# Editing an antibody against a DUF1330 domain-containing protein

The surface this antibody covers is mostly helical, with small nonpolar side chains lying among acidic and basic ones. It belongs to a DUF1330 domain-containing protein from Hyphomicrobiales, and the binder is an Fv, a pair of heavy and light variable domains. Every structure and binding outcome here is computed rather than measured.

Target sequence: MPKAYWVVTYRSVTNPAAWEAYAKLAKPAIAEAGGRFLALTQPAKVYESGMNQRVVLVEFDNLEKAIACHDTPGYAAALKALGTGNVERDLRIVEGAA

Starting design: VH: QVQLQQSGPELVRPGASVKMSCKASGYNFKYGIFHWVKQRPGQALEWIGMIFAYSGEETLNQKFRGKATLNVDKSSNTAYMQLSSLTSEDSAVYYCARLRKGPWYWGQGTTLTVSS VL: DIQMTQSPASLSASVGETVTITCRASENVGYSVTWYQQKQGKSPQLLVYNADDLEEGVPSRFSGSGSGTQFSLKINSLQPEDFGGYFCQHGSLRSTTFGGGTKLEVK

This is the structural model for those sequences.
């Protein structure tokens, strides 16, 4: 099976403390599920409609594990800490090229 | 709404093998995880293992290595568990479950009785 | 492997009383604890997930609390239908562990 990825782009973080509480739980939950952080940073450059906001890339051995990570109790707890309305982001799970 | 339908009760003799099934319905779950759990009468639940619905990759509790074998038929969204070399210690209710977002969906259980 | 130690193993109470059941994890599990009710002869029924999130349709007299290594399930003002078995669960993509269970009986 091809590798798979979480592609996360932030549009805004209106409550940074909520994000920090989320990250404290999310990082170990993602690692436990076999996720490897390829990027967790501000963009070096932005073009077109790009935003100067955090980008996260996580690699998984395959699509099943990438999907399973999101659905684990550990990640669910991280989302609980994040709450609603505290960030605006796009999280997509994609299968990599062969 | 997800439903897990397990196969019916089994009465078997010591030394035999048994294969039970767990069919998921309601949604087409191409990607997901089946869990298997054992419960003897009046006892706590024991996790047997899990299997990924698409790839068939399994993870077993070390206690059940050599006892349990997990399989999946992804075309019918059905998981199977085979128990080998049955003894009276294997008499229990066996549950399947599927991972939901955090919690599980549980099947109704399959009762296995191992009797001479 | 993470161990879940549940107490008490049995508990006698009357209708209208408030009871608390606890689970202790052998290491920090964050909020990743789930509580179930199990009636004799039935499959487990979800009560609480993420330590304190009440499942839709579960009466509000049930509540969960805790984080890290200490977790509790509280049942306020017991009703006749609340007597039965209760257990906690912690799980990951590597393993799942259940508490030993609590039998809640009418006094």
């Amino acid at each position: 099976m091809p590798k798979a990825y979480w592609v996360v782009t932030y549009r805004s973080v209106t409550n940074p403390a909520a994000w920090e509480a989320y990250a404290k739980l999310a990082k170990p939950a993602i690692a436990e599920a076999g996720g490897r952080f390829l990027a967790l940073t501000q963009p070096a450059k932005v073009y077109e409609s790009g935003m100067n906001q955090r980008v996260v890339l996580v690699e998984f051995d395959n699509l099943e594990k990438a999907i399973a990570c999101h659905d684990t109790p550990g990640y669910a707890a991280a989302l609980k800490a994040l709450g609603t309305g505290n960030v605006e982001r796009d999280l997509r799970i994609v299968e990599g090229a062969a | 709404q997800v439903q897990l339908q397990q196969s019916g009760p089994e009465l078997v003799r010591p030394g035999a093998s048994v294969k039970m099934s767990c069919k998921a319905s309601g949604y087409n779950f191409k990607y997901g995880i089946f869990h298997w759990v054992k419960q003897r009468p009046g006892q706590a639940l024991e996790w047997i293992g899990m299997i990924f619905a698409y790839s068939g990759e399994e993870t077993l509790n070390q206690k059940f290595r050599g006892k349990a074998t997990l399989n999946v038929d992804k075309s019918s969204n059905t998981a199977y568990m085979q128990l080998s070399s049955l003894t009276s210690e294997d008499s229990a209710v066996y549950y399947c479950a599927r991972l939901r977002k955090g919690p599980w969906y549980w099947g109704q259980g399959t009762t296995l009785t191992v009797s001479s | 492997d993470i161990q879940m130690t549940q107490s008490p193993a049995s508990l006698s109470a009357s209708v209208g009383e408030t009871v608390t059941i606890t689970c202790r994890a052998s290491e920090n599990v964050g909020y990743s604890v789930t509580w179930y009710q199990q009636k004799q002869g039935k499959s487990p029924q979800l009560l609480v997930y993420n330590a304190d999130d009440l499942e839709e349709g579960v009466p509000s007299r049930f509540s969960g609390s805790g984080s890290g290594t200490q977790f509790s399930l509280k049942i306020n003002s017991l009703q006749p239908e609340d007597f039965g078995g209760y257990f906690c669960q912690h799980g990951s993509l590597r393993s799942t562990t259940f508490g030993g269970g609590t039998k809640l009986e009418v006094k």

H: and L: mark the binder's heavy and light chains, and residues without a prefix are the target's. Numbering runs sequentially along each chain and follows no antibody scheme. Each candidate is made from the best design so far, the incumbent, and compared with it.

## H:K101→R

Keep or toss H:K101→R, as far as binding goes? Either, since predicted binding is about the same. In CDR-H3, lysine only grazes D71, and arginine does likewise. Both are positive and neither engages the acid closely, which may be why the exchange matters so little. The incumbent stays.

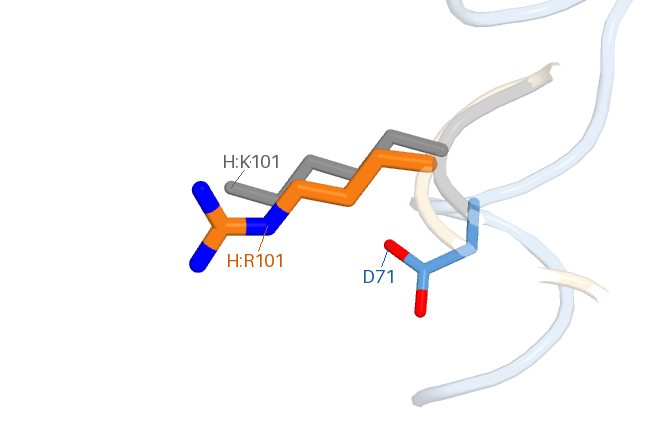
H:K101→R beside D71, with the old side chain in gray, the new one in orange and the target in blue. Each close-up shows one of several predicted models, with close polar atoms joined by dashes; the text counts only contacts that most of the models share.

## L:Y31→I and L:S32→V

Are L:Y31→I and L:S32→V worth making? Probably, yes: a gain in binding is predicted. In CDR-L1, the tyrosine rests on L25 and A77, whereas isoleucine lies against A77 and K80. Valine keeps serine's contact with P73 and adds G74. Nearby, L:N50 leaves A76 and forms hydrogen bonds with the backbone of A77 and, through its own backbone, with K80.

Compact nonpolar side chains plausibly suit a helix face made of proline, glycine and alanine, though neither edit can be credited alone. This candidate becomes the incumbent.

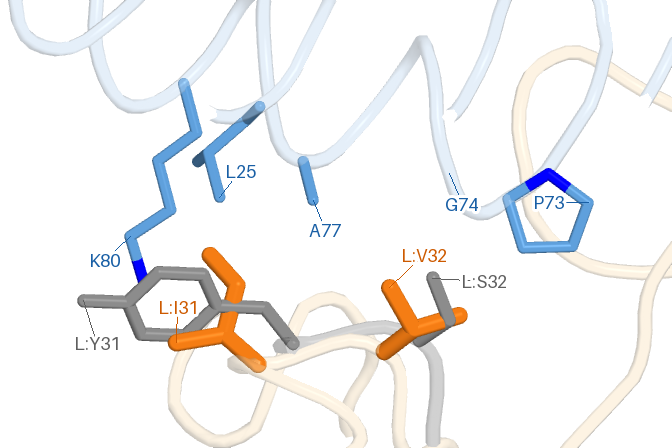
L:Y31→I and L:S32→V with target residues L25, P73, G74, A77 and K80.

## L:L93→G

What does L:L93→G do to affinity for the target? It lowers it, by prediction. This CDR-L3 leucine nestles against A33, A68 and T72, while glycine only brushes E32 and T72. The backbone of H:A53 gains a hydrogen bond to E64, but L:N50 loses its bond to A77. Removing the side chain probably leaves a largely nonpolar patch uncovered, and the incumbent keeps its leucine.

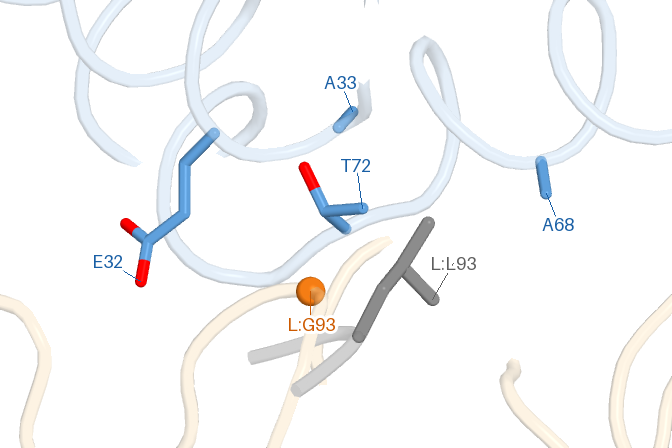
L:L93→G with target residues E32, A33, A68 and T72.

## H:L99→I

If H:L99→I goes into the binder, is the complex more or less stable? About equally stable, as modelled. Leucine and isoleucine both sit against D71 from CDR-H3. They match in size and nonpolar character, and the different branching appears to be tolerated. The edit is not carried forward.

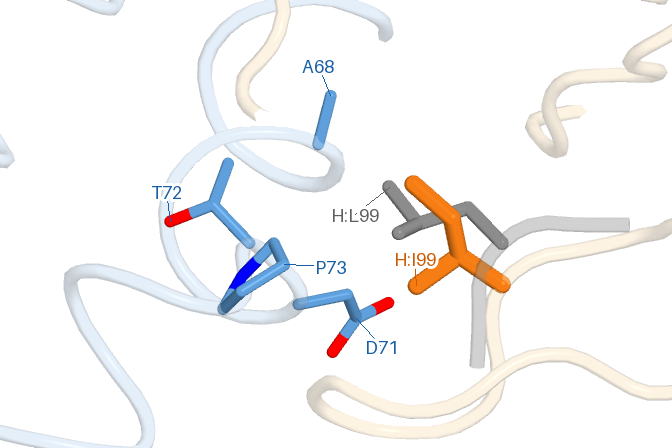
H:L99→I with target residues A68, D71, T72 and P73.

## L:D52→I and L:R94→S

Are L:D52→I and L:R94→S good or bad news for binding? Bad news: predicted binding suffers greatly. The CDR-L2 aspartate forms a salt bridge with K80, and the CDR-L3 arginine leans on E32. Neither replacement holds a lasting contact with the target. L:I31 also leaves K80, H:Y54 leaves M1, and the hydrogen bond from L:N50 to A77 gives way to packing.

Each edit removes a charge that complements its target neighbour, so either could be responsible. The incumbent stands.

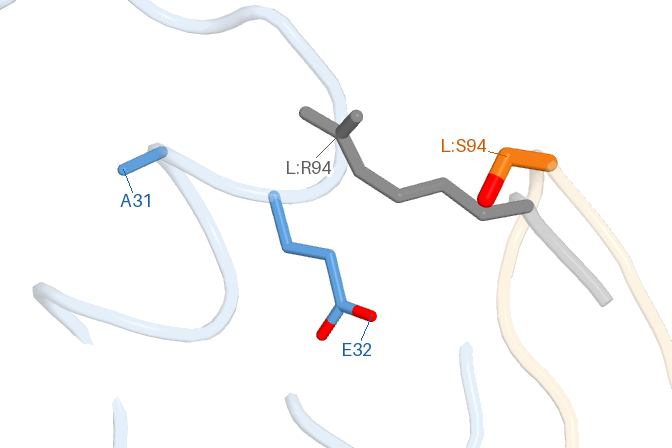
L:R94→S with target residues A31 and E32.

## H:G102→H and L:D52→Q

Keep or toss H:G102→H with L:D52→Q? Toss, because computed binding worsens sharply. The CDR-H3 glycine makes a backbone-to-backbone hydrogen bond with D71, and histidine trades it for packing on P73 and A76. Glutamine, polar but uncharged, loses the aspartate's salt bridge to K80 and finds no steady partner. L:I31 slips off K80 too, and L:N50 loses its hydrogen bonds to A77 and K80.

The added packing seems a poor exchange for these polar interactions, although the cost cannot be divided between the edits. Neither is kept.

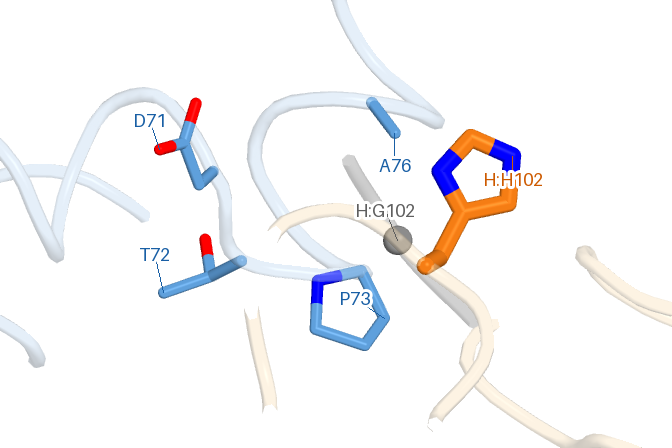
H:G102→H with target residues D71, T72, P73 and A76.

## H:E57→Q and H:L99→K

Is it worth introducing H:E57→Q and H:L99→K? Probably not; binding is predicted to fall steeply. In the incumbent, H:E57 in CDR-H2 forms a salt bridge with K65, and H:L99 lies against D71. The candidate cannot be placed reliably on the target, so its new contacts are unknown. Neutralizing the glutamate or putting a charge in a packed position could each be costly, but that is conjecture. The incumbent is unchanged.

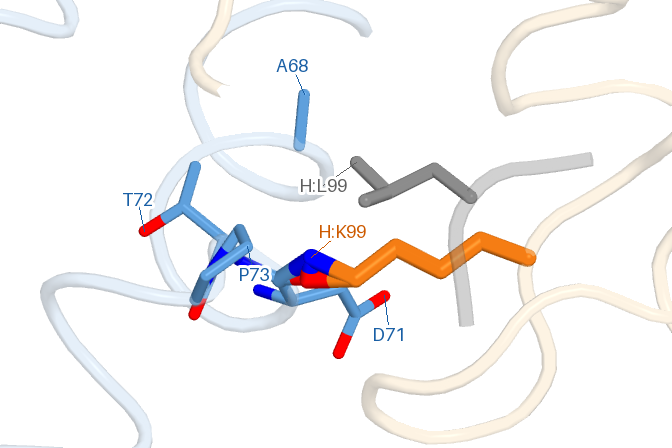
H:L99→K with target residues A68, D71, T72 and P73.

## H:Y31→A and H:S55→D

What do H:Y31→A and H:S55→D do to affinity? They are predicted to lower it a great deal. The CDR-H1 tyrosine covers L63, E64 and I67, while the CDR-H2 serine hydrogen-bonds to E64 through both backbone and side chain. With the edits, no trustworthy arrangement of the complex emerges. Alanine presumably cannot cover what the ring does, and aspartate may repel E64. Both edits are dropped.

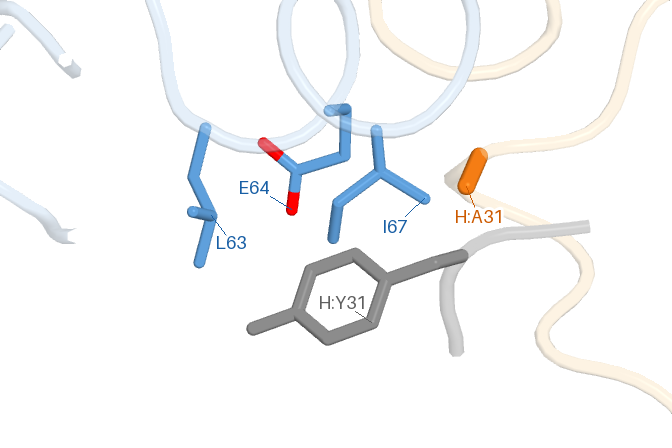
H:Y31→A with target residues L63, E64 and I67.

## H:I33→P

With H:I33→P in the binder, is the complex more or less stable? More stable, according to the prediction. Isoleucine in CDR-H1 presses on A68, which proline hardly reaches. L:V32 also loses touch with G74, and L:R94 with E32, so the contacts do not explain the gain. Proline restricts the backbone and might hold the loop in a useful shape. This candidate is the new incumbent.

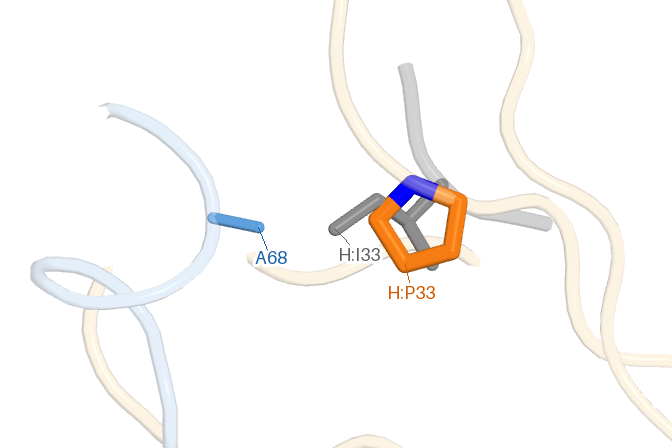
H:I33→P with target residue A68.

## H:K101→D and L:S92→K

Are H:K101→D and L:S92→K good or bad news for binding? The predicted news is neutral. H:K101 only skims D71 and A76, and aspartate there puts a negative charge near the acidic D71. In CDR-L3, serine's hydrogen bond to E32 is replaced by lysine packing against that residue, and the backbone of L:L93 gains a hydrogen bond to it.

A penalty and a benefit may cancel, or both may be small. The incumbent remains.

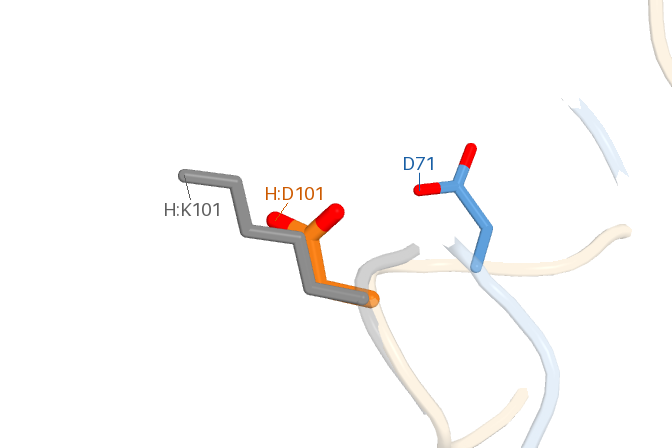
H:K101→D with target residue D71.

## H:Y54→R and L:G30→K

Keep or toss H:Y54→R with L:G30→K? Keep, as modelled binding improves. The incumbent's tyrosine makes only glancing contact with E64, whereas arginine lies against it and offers a backbone hydrogen bond. In CDR-L1, glycine has no steady partner, but lysine reaches L25. The backbones of H:G32 and H:A53 also bond to E64, and L:V32 regains G74, though the side chain of H:S55 lets go of E64.

The gain may come from better backbone bonding around E64, from lysine's hydrocarbon stem covering L25, or from both. Neither new charge forms a salt bridge here. Both edits join the incumbent.

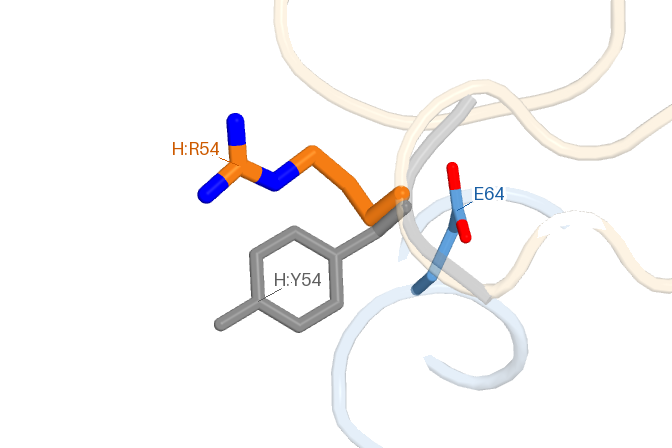
H:Y54→R with target residue E64.

## H:F52→S

Is H:F52→S worth making? Probably not; a large loss of binding is predicted. The CDR-H2 phenylalanine lies across E64 and K65, while serine offers just a hydrogen bond to E64. L:R94 no longer sits close to the like-charged K65, but that does not rescue the candidate.

Charged residues have nonpolar stems, and a ring covering them appears to be worth much more here than another polar contact. The incumbent keeps phenylalanine.

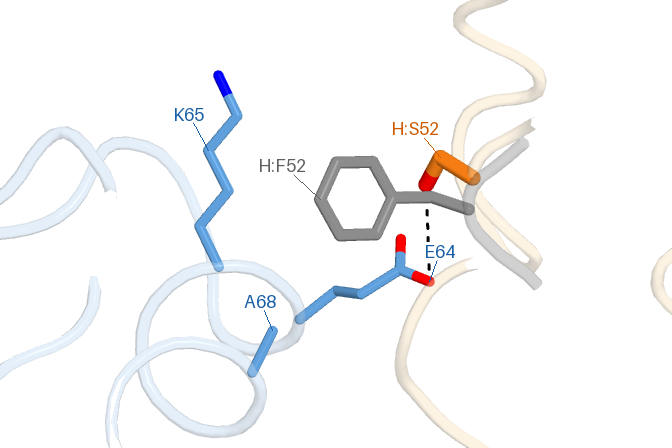
H:F52→S with target residues E64, K65 and A68.

## L:R94→K

What does L:R94→K do to affinity? Nothing meaningful; computed affinity holds steady. The incumbent's arginine sits near the positive K65, and lysine rests against E32 instead. That looks like a better electrostatic arrangement, but long, flexible side chains may gain or lose little from such loose encounters. Arginine stays.

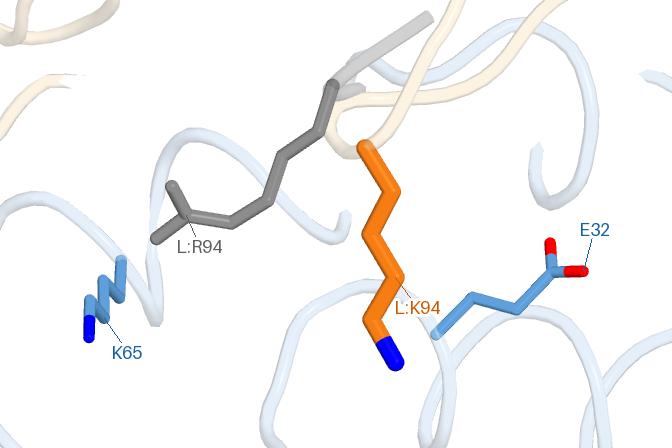
L:R94→K with target residues E32 and K65.

## L:D52→L and L:R94→E

If L:D52→L and L:R94→E go in, is the complex more or less stable? It is expected to be less stable. Glutamate turns the like-charge pairing with K65 into a salt bridge. Leucine, however, gives up the bridge to K80 without any lasting contact in return, and L:I31 and L:N50 both stop packing against K80.

Isoleucine, glutamine and leucine at L:D52 all accompany weaker predicted binding. This suggests that the aspartate helps organize the contacts around K80, although it is never edited alone. The incumbent holds.

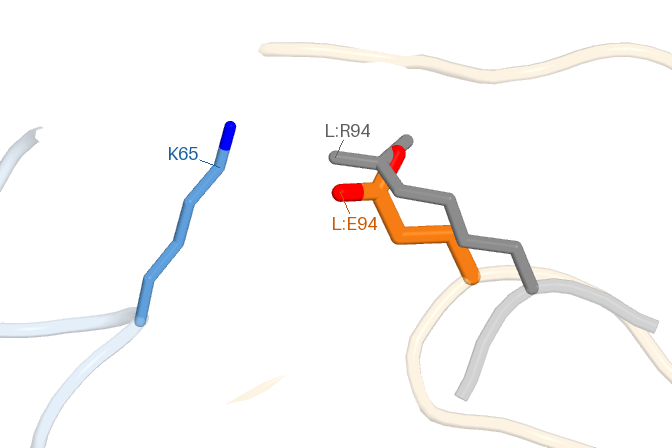
L:R94→E with target residue K65.

## H:G56→R and H:R100→G

Are H:G56→R and H:R100→G good or bad news for binding? Bad news, as predicted binding weakens. Neither original residue contacts the target steadily, nor does the new arginine, and the new glycine scarcely meets D71. Elsewhere, H:G32 loses its backbone bond to E64, yet H:F52 reaches A68, H:S55 bonds to E64 and L:N50 bonds to K80.

These mixed changes give no clear explanation. Adding or removing glycine alters a loop's flexibility, which might matter here. The candidate is set aside.

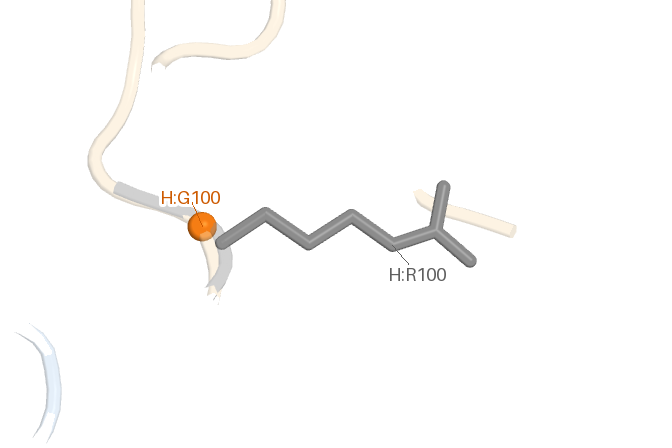
H:R100→G, with no target residue near enough to be drawn.

## H:R100→G and H:K101→D

Keep or toss H:R100→G with H:K101→D? Toss; binding is computed to worsen. Glycine again brushes D71 where arginine has no steady contact, and aspartate replaces lysine's faint contacts with a like charge near D71. As before, H:G32 loses its bond to E64 while H:S55 and L:N50 gain hydrogen bonds.

Both candidates carrying H:R100→G fare worse, whereas H:K101→D also appears in a neutral pair. Suspicion therefore falls on losing the arginine, which may support CDR-H3, though repulsion from D71 could contribute. The incumbent is retained.

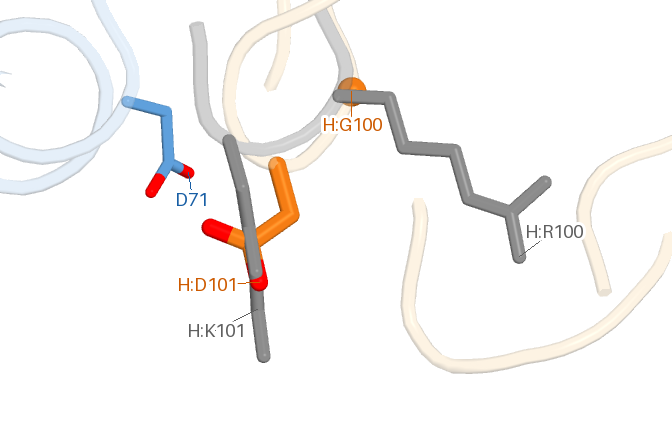
H:R100→G and H:K101→D with target residue D71.

## H:L99→N and L:V32→G

Are H:L99→N and L:V32→G worth it? Probably not; binding is predicted to drop heavily. The incumbent's leucine fits against A68, D71 and T72, but asparagine keeps no steady hold. Valine covers P73 and G74, while glycine just grazes P73. H:G102 and H:G32 lose their backbone bonds to D71 and E64, and L:K30 leaves L25.

A new salt bridge from H:R54 to E95 and contact between L:I31 and A76 do not compensate. The likely cause is lost nonpolar packing along adjoining parts of the target, with each edit's share unknown. Neither is adopted.

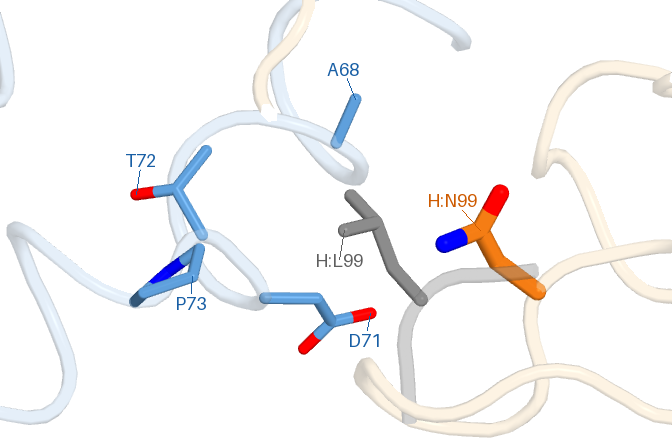
H:L99→N with target residues A68, D71, T72 and P73.

## The resulting design

The best design overall carries L:Y31→I, L:S32→V, H:I33→P, H:Y54→R and L:G30→K. It is predicted to bind far better than the starting design, and its interface is modelled with confidence.

Final design: VH: QVQLQQSGPELVRPGASVKMSCKASGYNFKYGPFHWVKQRPGQALEWIGMIFARSGEETLNQKFRGKATLNVDKSSNTAYMQLSSLTSEDSAVYYCARLRKGPWYWGQGTTLTVSS VL: DIQMTQSPASLSASVGETVTITCRASENVKIVVTWYQQKQGKSPQLLVYNADDLEEGVPSRFSGSGSGTQFSLKINSLQPEDFGGYFCQHGSLRSTTFGGGTKLEVK

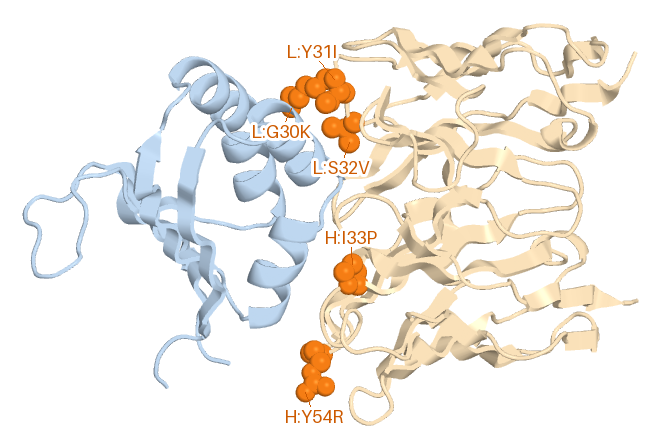
The whole final complex, with the target in pale blue, the binder in pale orange and the side chains that differ from the start as orange spheres.

## What this target wants from a binder

Around E64, the predictions favor aromatic cover combined with backbone hydrogen bonds. H:Y31 and H:F52 supply the rings, with the clearest evidence for H:F52, while H:G32, H:A53, H:R54 and H:S55 bond to E64 through their backbones. Proline is preferred to isoleucine at H:33, perhaps for loop shape.

Across A33, A68 and the stretch from D71 to A77, they favor aliphatic side chains: leucine at L:93, leucine or isoleucine at H:99, and the pair L:I31 and L:V32. H:G102 adds a backbone bond to D71, and the long side chain of L:K30 reaches L25.

The target's lysines are met by acids in the favored design, with H:E57 at K65 and with L:D52 and L:D53 at K80, assisted by the polar L:N50. Lysine and arginine serve about equally at H:101 and L:94.

The predictions argue against cutting H:F52 or L:L93 down to a small residue. With less certainty, because those edits come in pairs, they also discourage removing the acids at L:52 and H:57, making H:99 polar, shrinking H:Y31 or L:V32, placing an acid at H:55, enlarging H:G102 and putting glycine at H:100. A new hydrogen bond or salt bridge is not enough to improve predicted binding in the candidates that give up this core packing or the hold on K80.